The target was DNA polymerase III subunit chi from Comamonas: MPSIAFHFNAPDKLDYACRFIRKALRHDARVTVVAPMDRLRALSGRLWKFAGHEFLAHAVYGDDAQLFALAPVHLVEQAMHSSYHEVLLHLGEYMPEGLEAFDRVVEVVSSFDEEDRAQARQRWRAYQQAGYQIERFDLVLKEGPSA

The starting design was a 71-residue minibinder: QPELDFLKLFFRQFGPGQNPELEPYYEKAKKGELTDEDAEKIIEIVKKNYPKAAKNFLKYYEKAKKAGKKQ

Predicted starting complex, target first:
């Protein structure tokens, strides 16, 4: 079963996702990002511009199958479309299906968007009901698993 | 050759019109006509003009190259 990590109080979820992906790529990890297509397109645009000159290689499912097979980061609407099972970065509304195949699931919660925060509480409850172990990280306070 | 196909991802970031030295290679990449000599020239241009991108680019280019040698 995957470990679930909730990162609370992100002032910009897409910026956090870019920084997470950059760090993951530096450690030779492969990343599956699950979100609605509109958010995936926004993230893709941010990734190509992130830090100006860094090449953060990624591919969106459905665009080009050869490039998708070669990219270390998969942007998908459903986890089942990715063969990478190391880490699932979740930027969607609902608990993702197929998360059981992953080693880790990373959740990001807005510091300001109340709808996002309410949706995150619903996902937290769903993870608890399914029996997952959940760790909390406060991005403002940088405290360890807690409380 | 998967490493030559991987160069298409680089051109997603640096599309046509952004760097004159890369422009001749963009059309060859779209046609699947890049050669090993082209790749060497592209790598040199990337190292010269985009040093931060070169680090990540070369890492994944070499990984693709190793995967292509599995036969």
């Amino acid at each position: 079963m995957p470990s679930i990590a909730f990162h609370f109080n992100a002032p910009d979820k897409l910026d956090y996702a870019c920084r997470f992906i950059r760090k993951a790529l530096r450690h030779d990890a492969r990343v599956t990002v699950v979100a609605p297509m509109d958010r995936l397109r926004a993230l893709s645009g941010r990734l190509w511009k992130f830090a100006g000159h860094e090449f953060l290689a990624h591919a969106v499912y459905g665009d080009d199958a050869q490039l998708f097979a070669l990219a270390p980061v998969h942007l998908v609407e459903q986890a089942m479309h990715s063969s990478y099972h190391e880490v699932l970065l979740h930027l969607g509304e609902y608990m993702p299906e197929g998360l059981e195949a992953f080693d880790r699931v990373v959740e990001v919660v807005s510091s300001f968007d109340e709808e996002d925060r309410a949706q995150a509480r619903q996902r937290w409850r769903a993870y608890q009901q399914a029996g997952y172990q959940i760790e909390r990280f406060d991005l403002v306070l940088k405290e360890g698993p807690s409380a | 050759q998967p490493e030559l196909d991987f160069l298409k991802l680089f051109f997603r970031q640096f599309g046509p019109g952004q760097n004159p030295e890369l422009e001749p290679y963009y059309e060859k990449a779209k046609k699947g006509e890049l050669t090993d000599e082209d790749a060497e020239k592209i790598i040199e241009i990337v190292k010269k003009n985009y040093p931060k991108a070169a680090k990540n680019f070369l890492k994944y280019y070499e990984k693709a190259k190793k995967a292509g040698k599995k036969q």

The target site combined helix residues, including Trp48, Leu67 and Leu70, with loop residues such as Asp28, His53, Phe55 and Pro72. The binder met this largely hydrophobic surface with its first and fourth helices. All structures and binding outcomes here were computed predictions, not measurements. Each variant was made by mutating the best binder so far, called the parent sequence.

## Variant 1: Positions 9 and 57

Leu9→Phe enlarged a first-helix residue touching target Leu67 and Ala71, while Phe57→Val shrank a fourth-helix residue touching target Phe55. Placed in the starting design, the pair shifted predicted binding favorably and was kept. Phe9 additionally reached target Trp48, Phe55 and Ala59, and Val57 still met Phe55. Binder Gln13 gained a hydrogen bond to the target's His53 backbone. The new ring probably filled the hydrophobic site better, though neither mutation was tested alone.

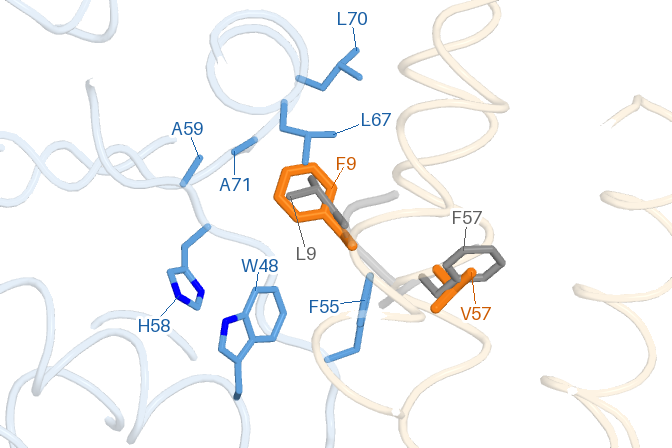
Leu9→Phe and Phe57→Val near target Trp48, Phe55 and Leu67, with old side chains gray, new ones orange and target residues blue. Each close-up shows one of several predicted models, with close polar atoms joined by dashes; only those that persist from model to model count as bonds in the text.

## Variant 2: Positions 5 and 9

Asp5→Gly removed a first-helix side chain grazing target Gln66, Leu67 and Leu70, and Phe9→Tyr added a hydroxyl to the ring against target Trp48 and Phe55. Predicted engagement faded sharply, and the parent sequence stayed. No reliable pose emerged. Glycine may have loosened the helix, or the hydroxyl may have been costly to bury.

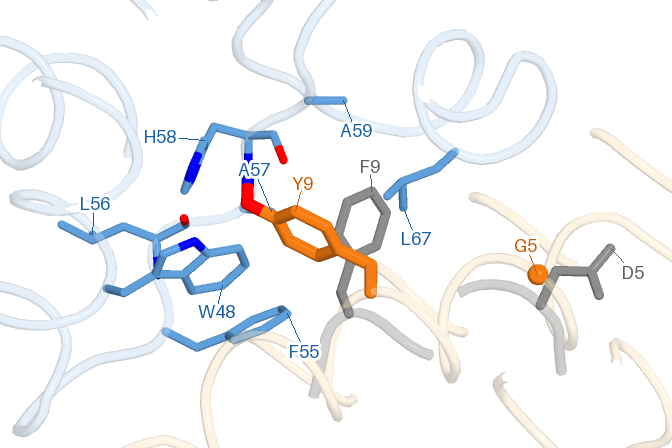
Phe9→Tyr and Asp5→Gly, with target Trp48, Phe55 and Leu67.

## Variant 3: Positions 2 and 53

Pro2→Gln replaced a first-helix contact with target Leu70, and Ala53→Leu enlarged a fourth-helix residue skimming target His53 and Phe55. The computed verdict was strongly detrimental, and both were dropped. The binder could not be placed with confidence. Leucine perhaps crowded the target loop, although losing proline could also have mattered.

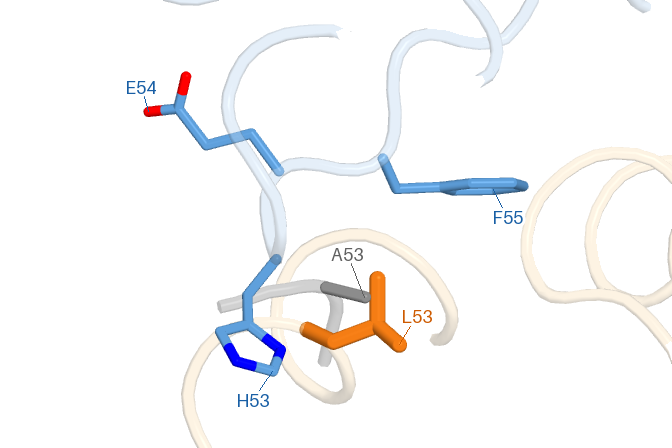
Ala53→Leu beside target His53, Glu54 and Phe55.

## Variant 4: Positions 13 and 57

Gln13→Ile changed a first-helix residue that lay against target Trp48 and His53 and hydrogen-bonded to their backbones. Val57→Ile enlarged a contact with target Phe55. Together they shifted predicted binding very unfavorably and were discarded. The pose was uncertain, but isoleucine's side chain cannot make glutamine's hydrogen bonds, a plausible cost.

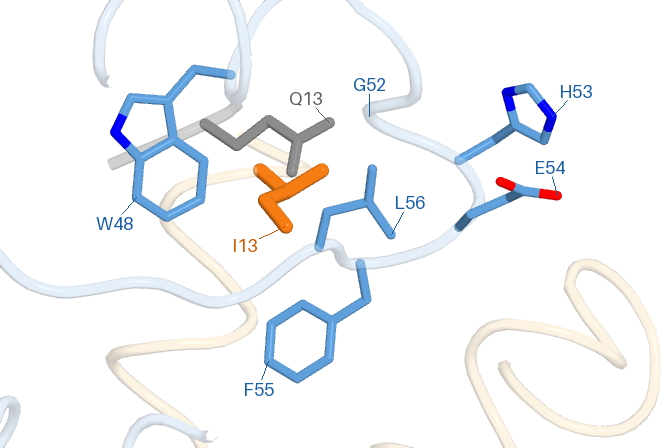
Gln13→Ile beside target Trp48, His53 and Phe55.

## Variant 5: Positions 5 and 12

Asp5→Val and Arg12→Trp replaced first-helix charges, the former brushing target Gln66, Leu67 and Leu70, the latter Asp64 and Leu67. Modelled engagement faded, so neither was kept. Val5 rested against target Gln66 and Leu70, and Trp12 against Asp63, Asp64 and Leu67. Those acidic neighbors may have suited arginine better than tryptophan.

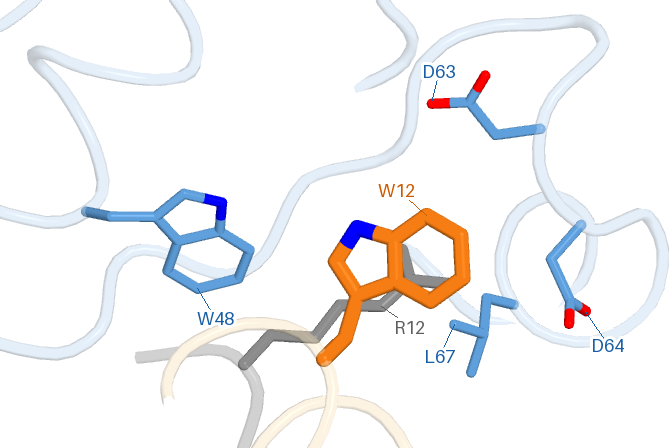
Arg12→Trp near target Trp48, Asp63, Asp64 and Leu67.

## Variant 6: Positions 2 and 13

Pro2→Lys altered the contact with target Leu70, while Gln13→Ile again removed the amide bonded to target Trp48 and His53. The pair was predicted to be highly detrimental and was set aside. No dependable pose was found. Two poor variants now shared Ile13, implicating it without isolating it.

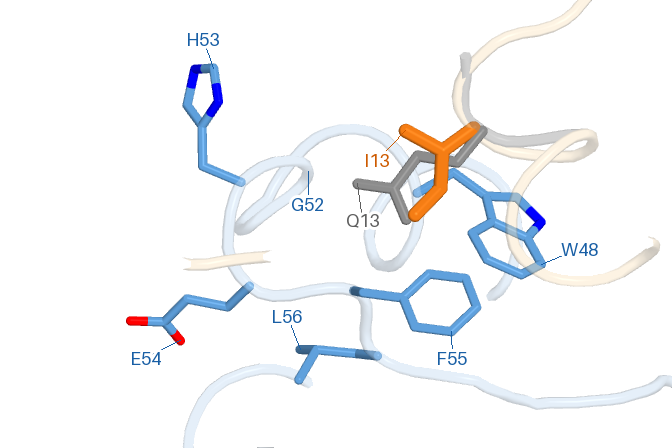
Gln13→Ile with target Trp48 and the Gly52 to Leu56 loop.

## Variant 7: Positions 13 and 53

Gln13→Trp put a large ring at the contact with target Trp48 and His53, and Ala53→Leu added bulk where alanine grazed target His53 and Phe55. Expected binding shifted far downward, and the parent sequence stood. With no trustworthy pose, lost hydrogen bonds and crowding of the loop remained conjectures.

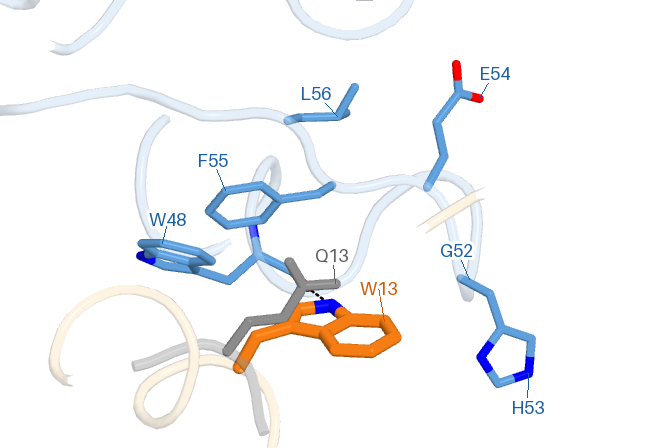
Gln13→Trp near target Trp48, His53 and Phe55.

## Variant 8: Positions 52 and 63

Lys52→Arg changed a loop residue skirting target Ala51 through Glu54, and Lys63→Thr shortened a fourth-helix residue lightly touching target Asp28. Predicted engagement weakened, and the pair was dropped. Arg52 stayed peripheral, while Thr63 made no lasting contact. Removing a positive charge near target Asp28 may have cost some attraction.

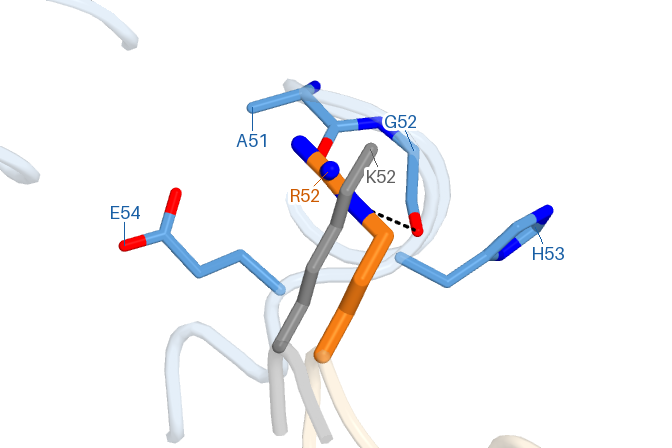
Lys52→Arg beside target Ala51, Gly52, His53 and Glu54.

## Variant 9: Positions 56 and 60

Asn56→Tyr and Tyr60→Ala altered the fourth helix, where Asn56 lay against target Phe55 and hydrogen-bonded to its backbone, and Tyr60 leaned on target Pro72. The computed verdict was severely detrimental, and neither was retained. The binder's placement was unresolved. Losing either the amide's hydrogen bond or the ring's packing could explain the decline.

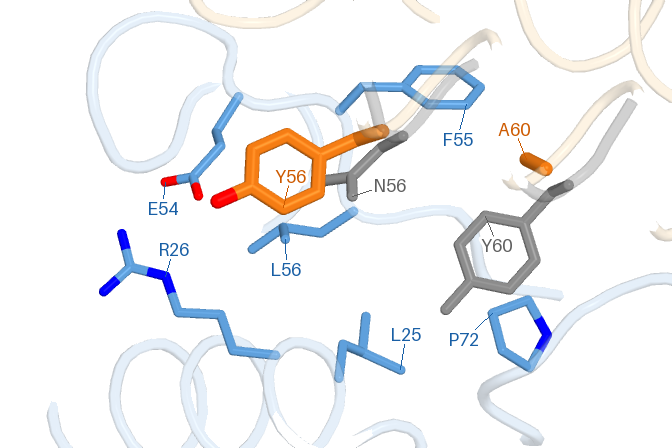
Asn56→Tyr and Tyr60→Ala laid onto the parent sequence's pose, near target Leu25, Phe55 and Pro72.

## Variant 10: Positions 53 and 60

Ala53→Pro changed the light contact with target His53 and Phe55, and Tyr60→Phe took the hydroxyl off the ring against target Pro72. In the parent sequence, they shifted predicted binding unfavorably and were not kept. No clear pose resulted. Proline lacks a backbone NH and may have disturbed local hydrogen bonding, though the missing hydroxyl could also have contributed.

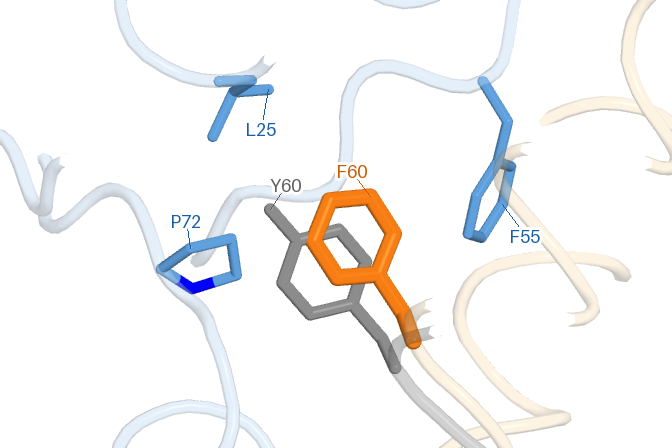
Tyr60→Phe near target Leu25, Phe55 and Pro72.

## Variant 11: Positions 2 and 13

Pro2→Leu changed the residue on target Leu70, and Gln13→Tyr replaced the amide bonded to target Trp48 and His53. Modelled engagement declined, leaving the parent sequence in place. The pose was again doubtful. Tyrosine can form hydrogen bonds, but probably could not reproduce glutamine's geometry.

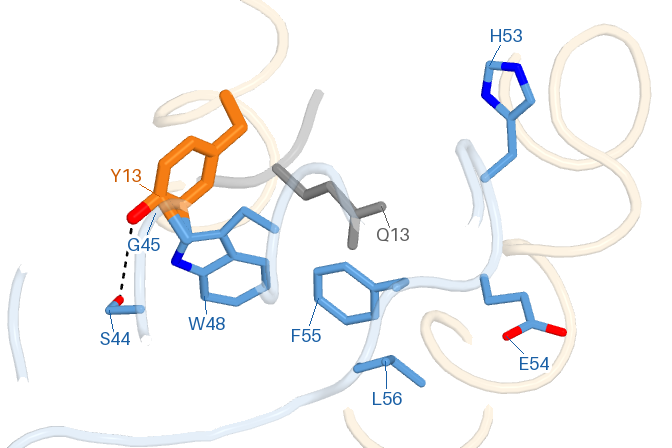
Gln13→Tyr near target Trp48, His53 and Phe55.

## Variant 12: Positions 5 and 60

Asp5→Ile replaced the acid grazing target Gln66, Leu67 and Leu70, while Tyr60→Glu replaced the ring on target Pro72. The predicted verdict was beneficial, and this became the parent sequence. Ile5 settled against target Gln66 and Leu70, and Glu60 kept Pro72 while forming a salt bridge with target Arg30. Either could have helped. Binder Phe9 also reached target Ala57, although Gln13 lost its bond to target His53. Val5 had made the same contacts as Ile5, suggesting that Trp12 was the liability in variant 5.

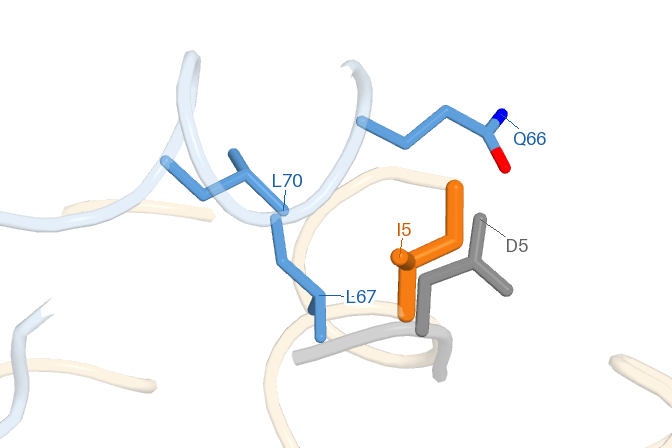
Asp5→Ile beside target Gln66, Leu67 and Leu70.

## Variant 13: Positions 10 and 60

Phe10→Val shrank a first-helix residue that scarcely reached target Phe55, and Glu60→Tyr restored tyrosine where glutamate met target Arg30 and Pro72. The pair shifted predicted binding favorably and was carried forward. Val10 now sat against target Phe55, while Tyr60 kept Pro72 without the salt bridge. The smaller valine may have fitted better, and the bridge appeared dispensable.

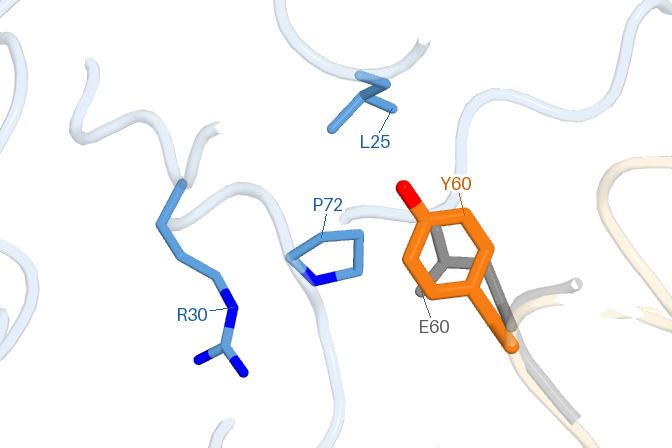
Glu60→Tyr near target Leu25, Arg30 and Pro72.

## Variant 14: Positions 10 and 52

Val10→Met lengthened the side chain on target Phe55, and Lys52→His changed the loop residue now resting on target Gly52. Predicted engagement fell steeply, and both were discarded. Each new residue made only glancing contact, while binder Phe6 lost target Leu70 and binder Phe9 lost target Ala57. Methionine, like phenylalanine before it, may have been too large to seat well.

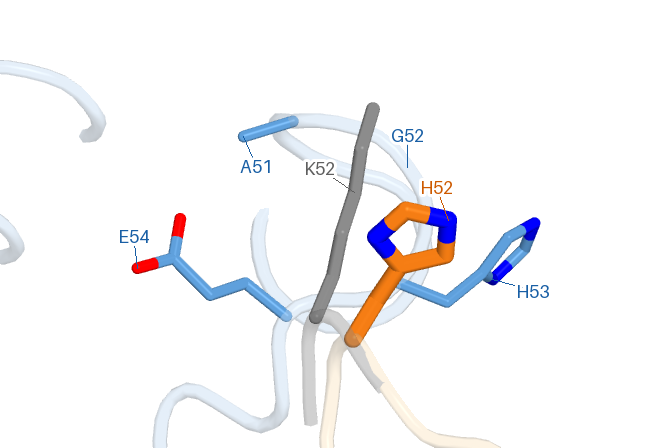
Lys52→His beside target Gly52, His53 and Glu54.

## Variant 15: Positions 9 and 60

Phe9→Ile removed the ring lodged among target Trp48, Phe55, Ala57, Ala59, Leu67 and Ala71, and Tyr60→His changed the contact with target Pro72. The computed verdict was strongly detrimental, so the parent sequence stayed. Ile9 no longer reached the target alanines, His60 traded Pro72 for Phe55, and binder Asn56 lost its bond to target Phe55. Like the original leucine, isoleucine seemed to underfill the site, though His60 may have shared the blame.

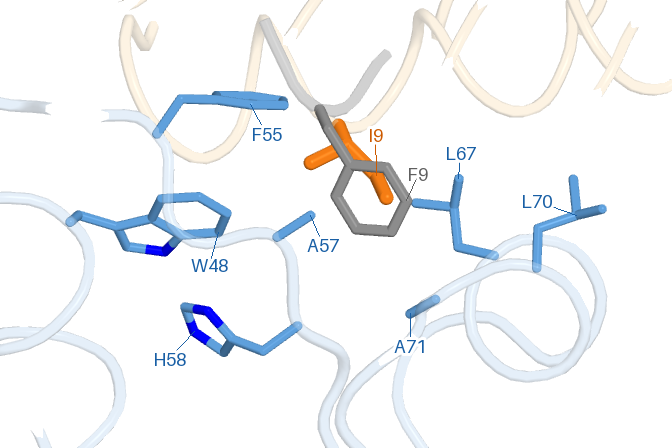
Phe9→Ile among target Trp48, Phe55, Ala57, Leu67 and Ala71.

## Variant 16: Positions 6 and 59

Phe6→Asn replaced a first-helix ring against target Phe55, Ala57 and Leu70. Lys59→Glu reversed the charge of a fourth-helix residue that salt-bridged target Asp28 and hydrogen-bonded to the Leu25 backbone. Together they shifted predicted binding very unfavorably and were dropped. Asn6 merely brushed target Leu70, and Glu59 held no stable contact. Lost hydrophobic burial and repulsion from Asp28 were both plausible causes.

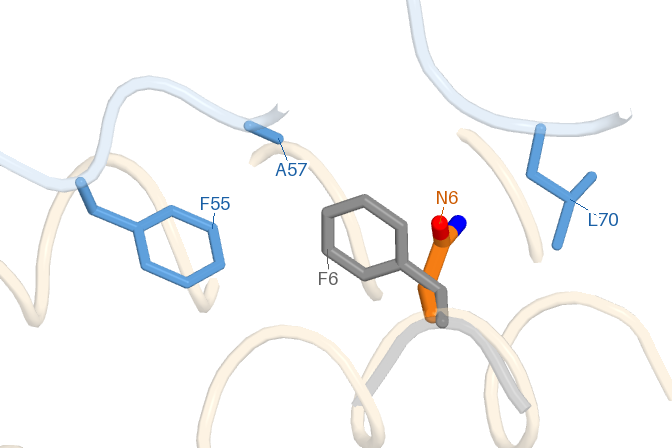
Phe6→Asn near target Phe55, Ala57 and Leu70.

## The overall result

Variant 13 was the best design, with a confidently modelled interface and far better predicted binding than the start. It carried Asp5→Ile, Leu9→Phe, Phe10→Val and Phe57→Val.

Its sequence was: QPELIFLKFVFRQFGPGQNPELEPYYEKAKKGELTDEDAEKIIEIVKKNYPKAAKNVLKYYEKAKKAGKKQ

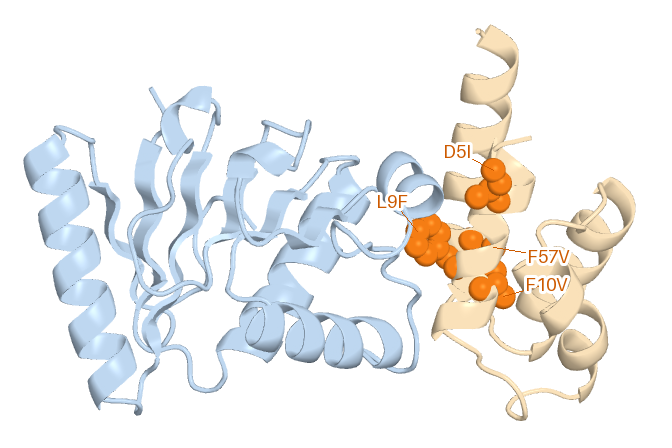
The final complex, with the target pale blue, the binder pale orange and side chains that differ from the start as orange spheres.

The predictions favored a hydrophobic center with carefully matched sizes: binder Phe6 and Phe9 across the patch around target Phe55, compact valines at 10 and 57 against that ring, and Ile5 beside target Leu70. Around it they favored binder Gln13 and Asn56, whose amides bonded to the target's backbone, a small Ala53, Tyr60 on target Pro72, and Lys59 and Lys63 facing target Asp28.

Because mutations came in pairs, individual preferences remained inferences. With that caution, the predictions argued against hydrophobic or aromatic replacements for the binder's two amides, glycine at 5, a polar residue at 6, tyrosine or an aliphatic residue at 9, long side chains at 10, tryptophan at 12, leucine or proline at 53, and removing positive charge near target Asp28.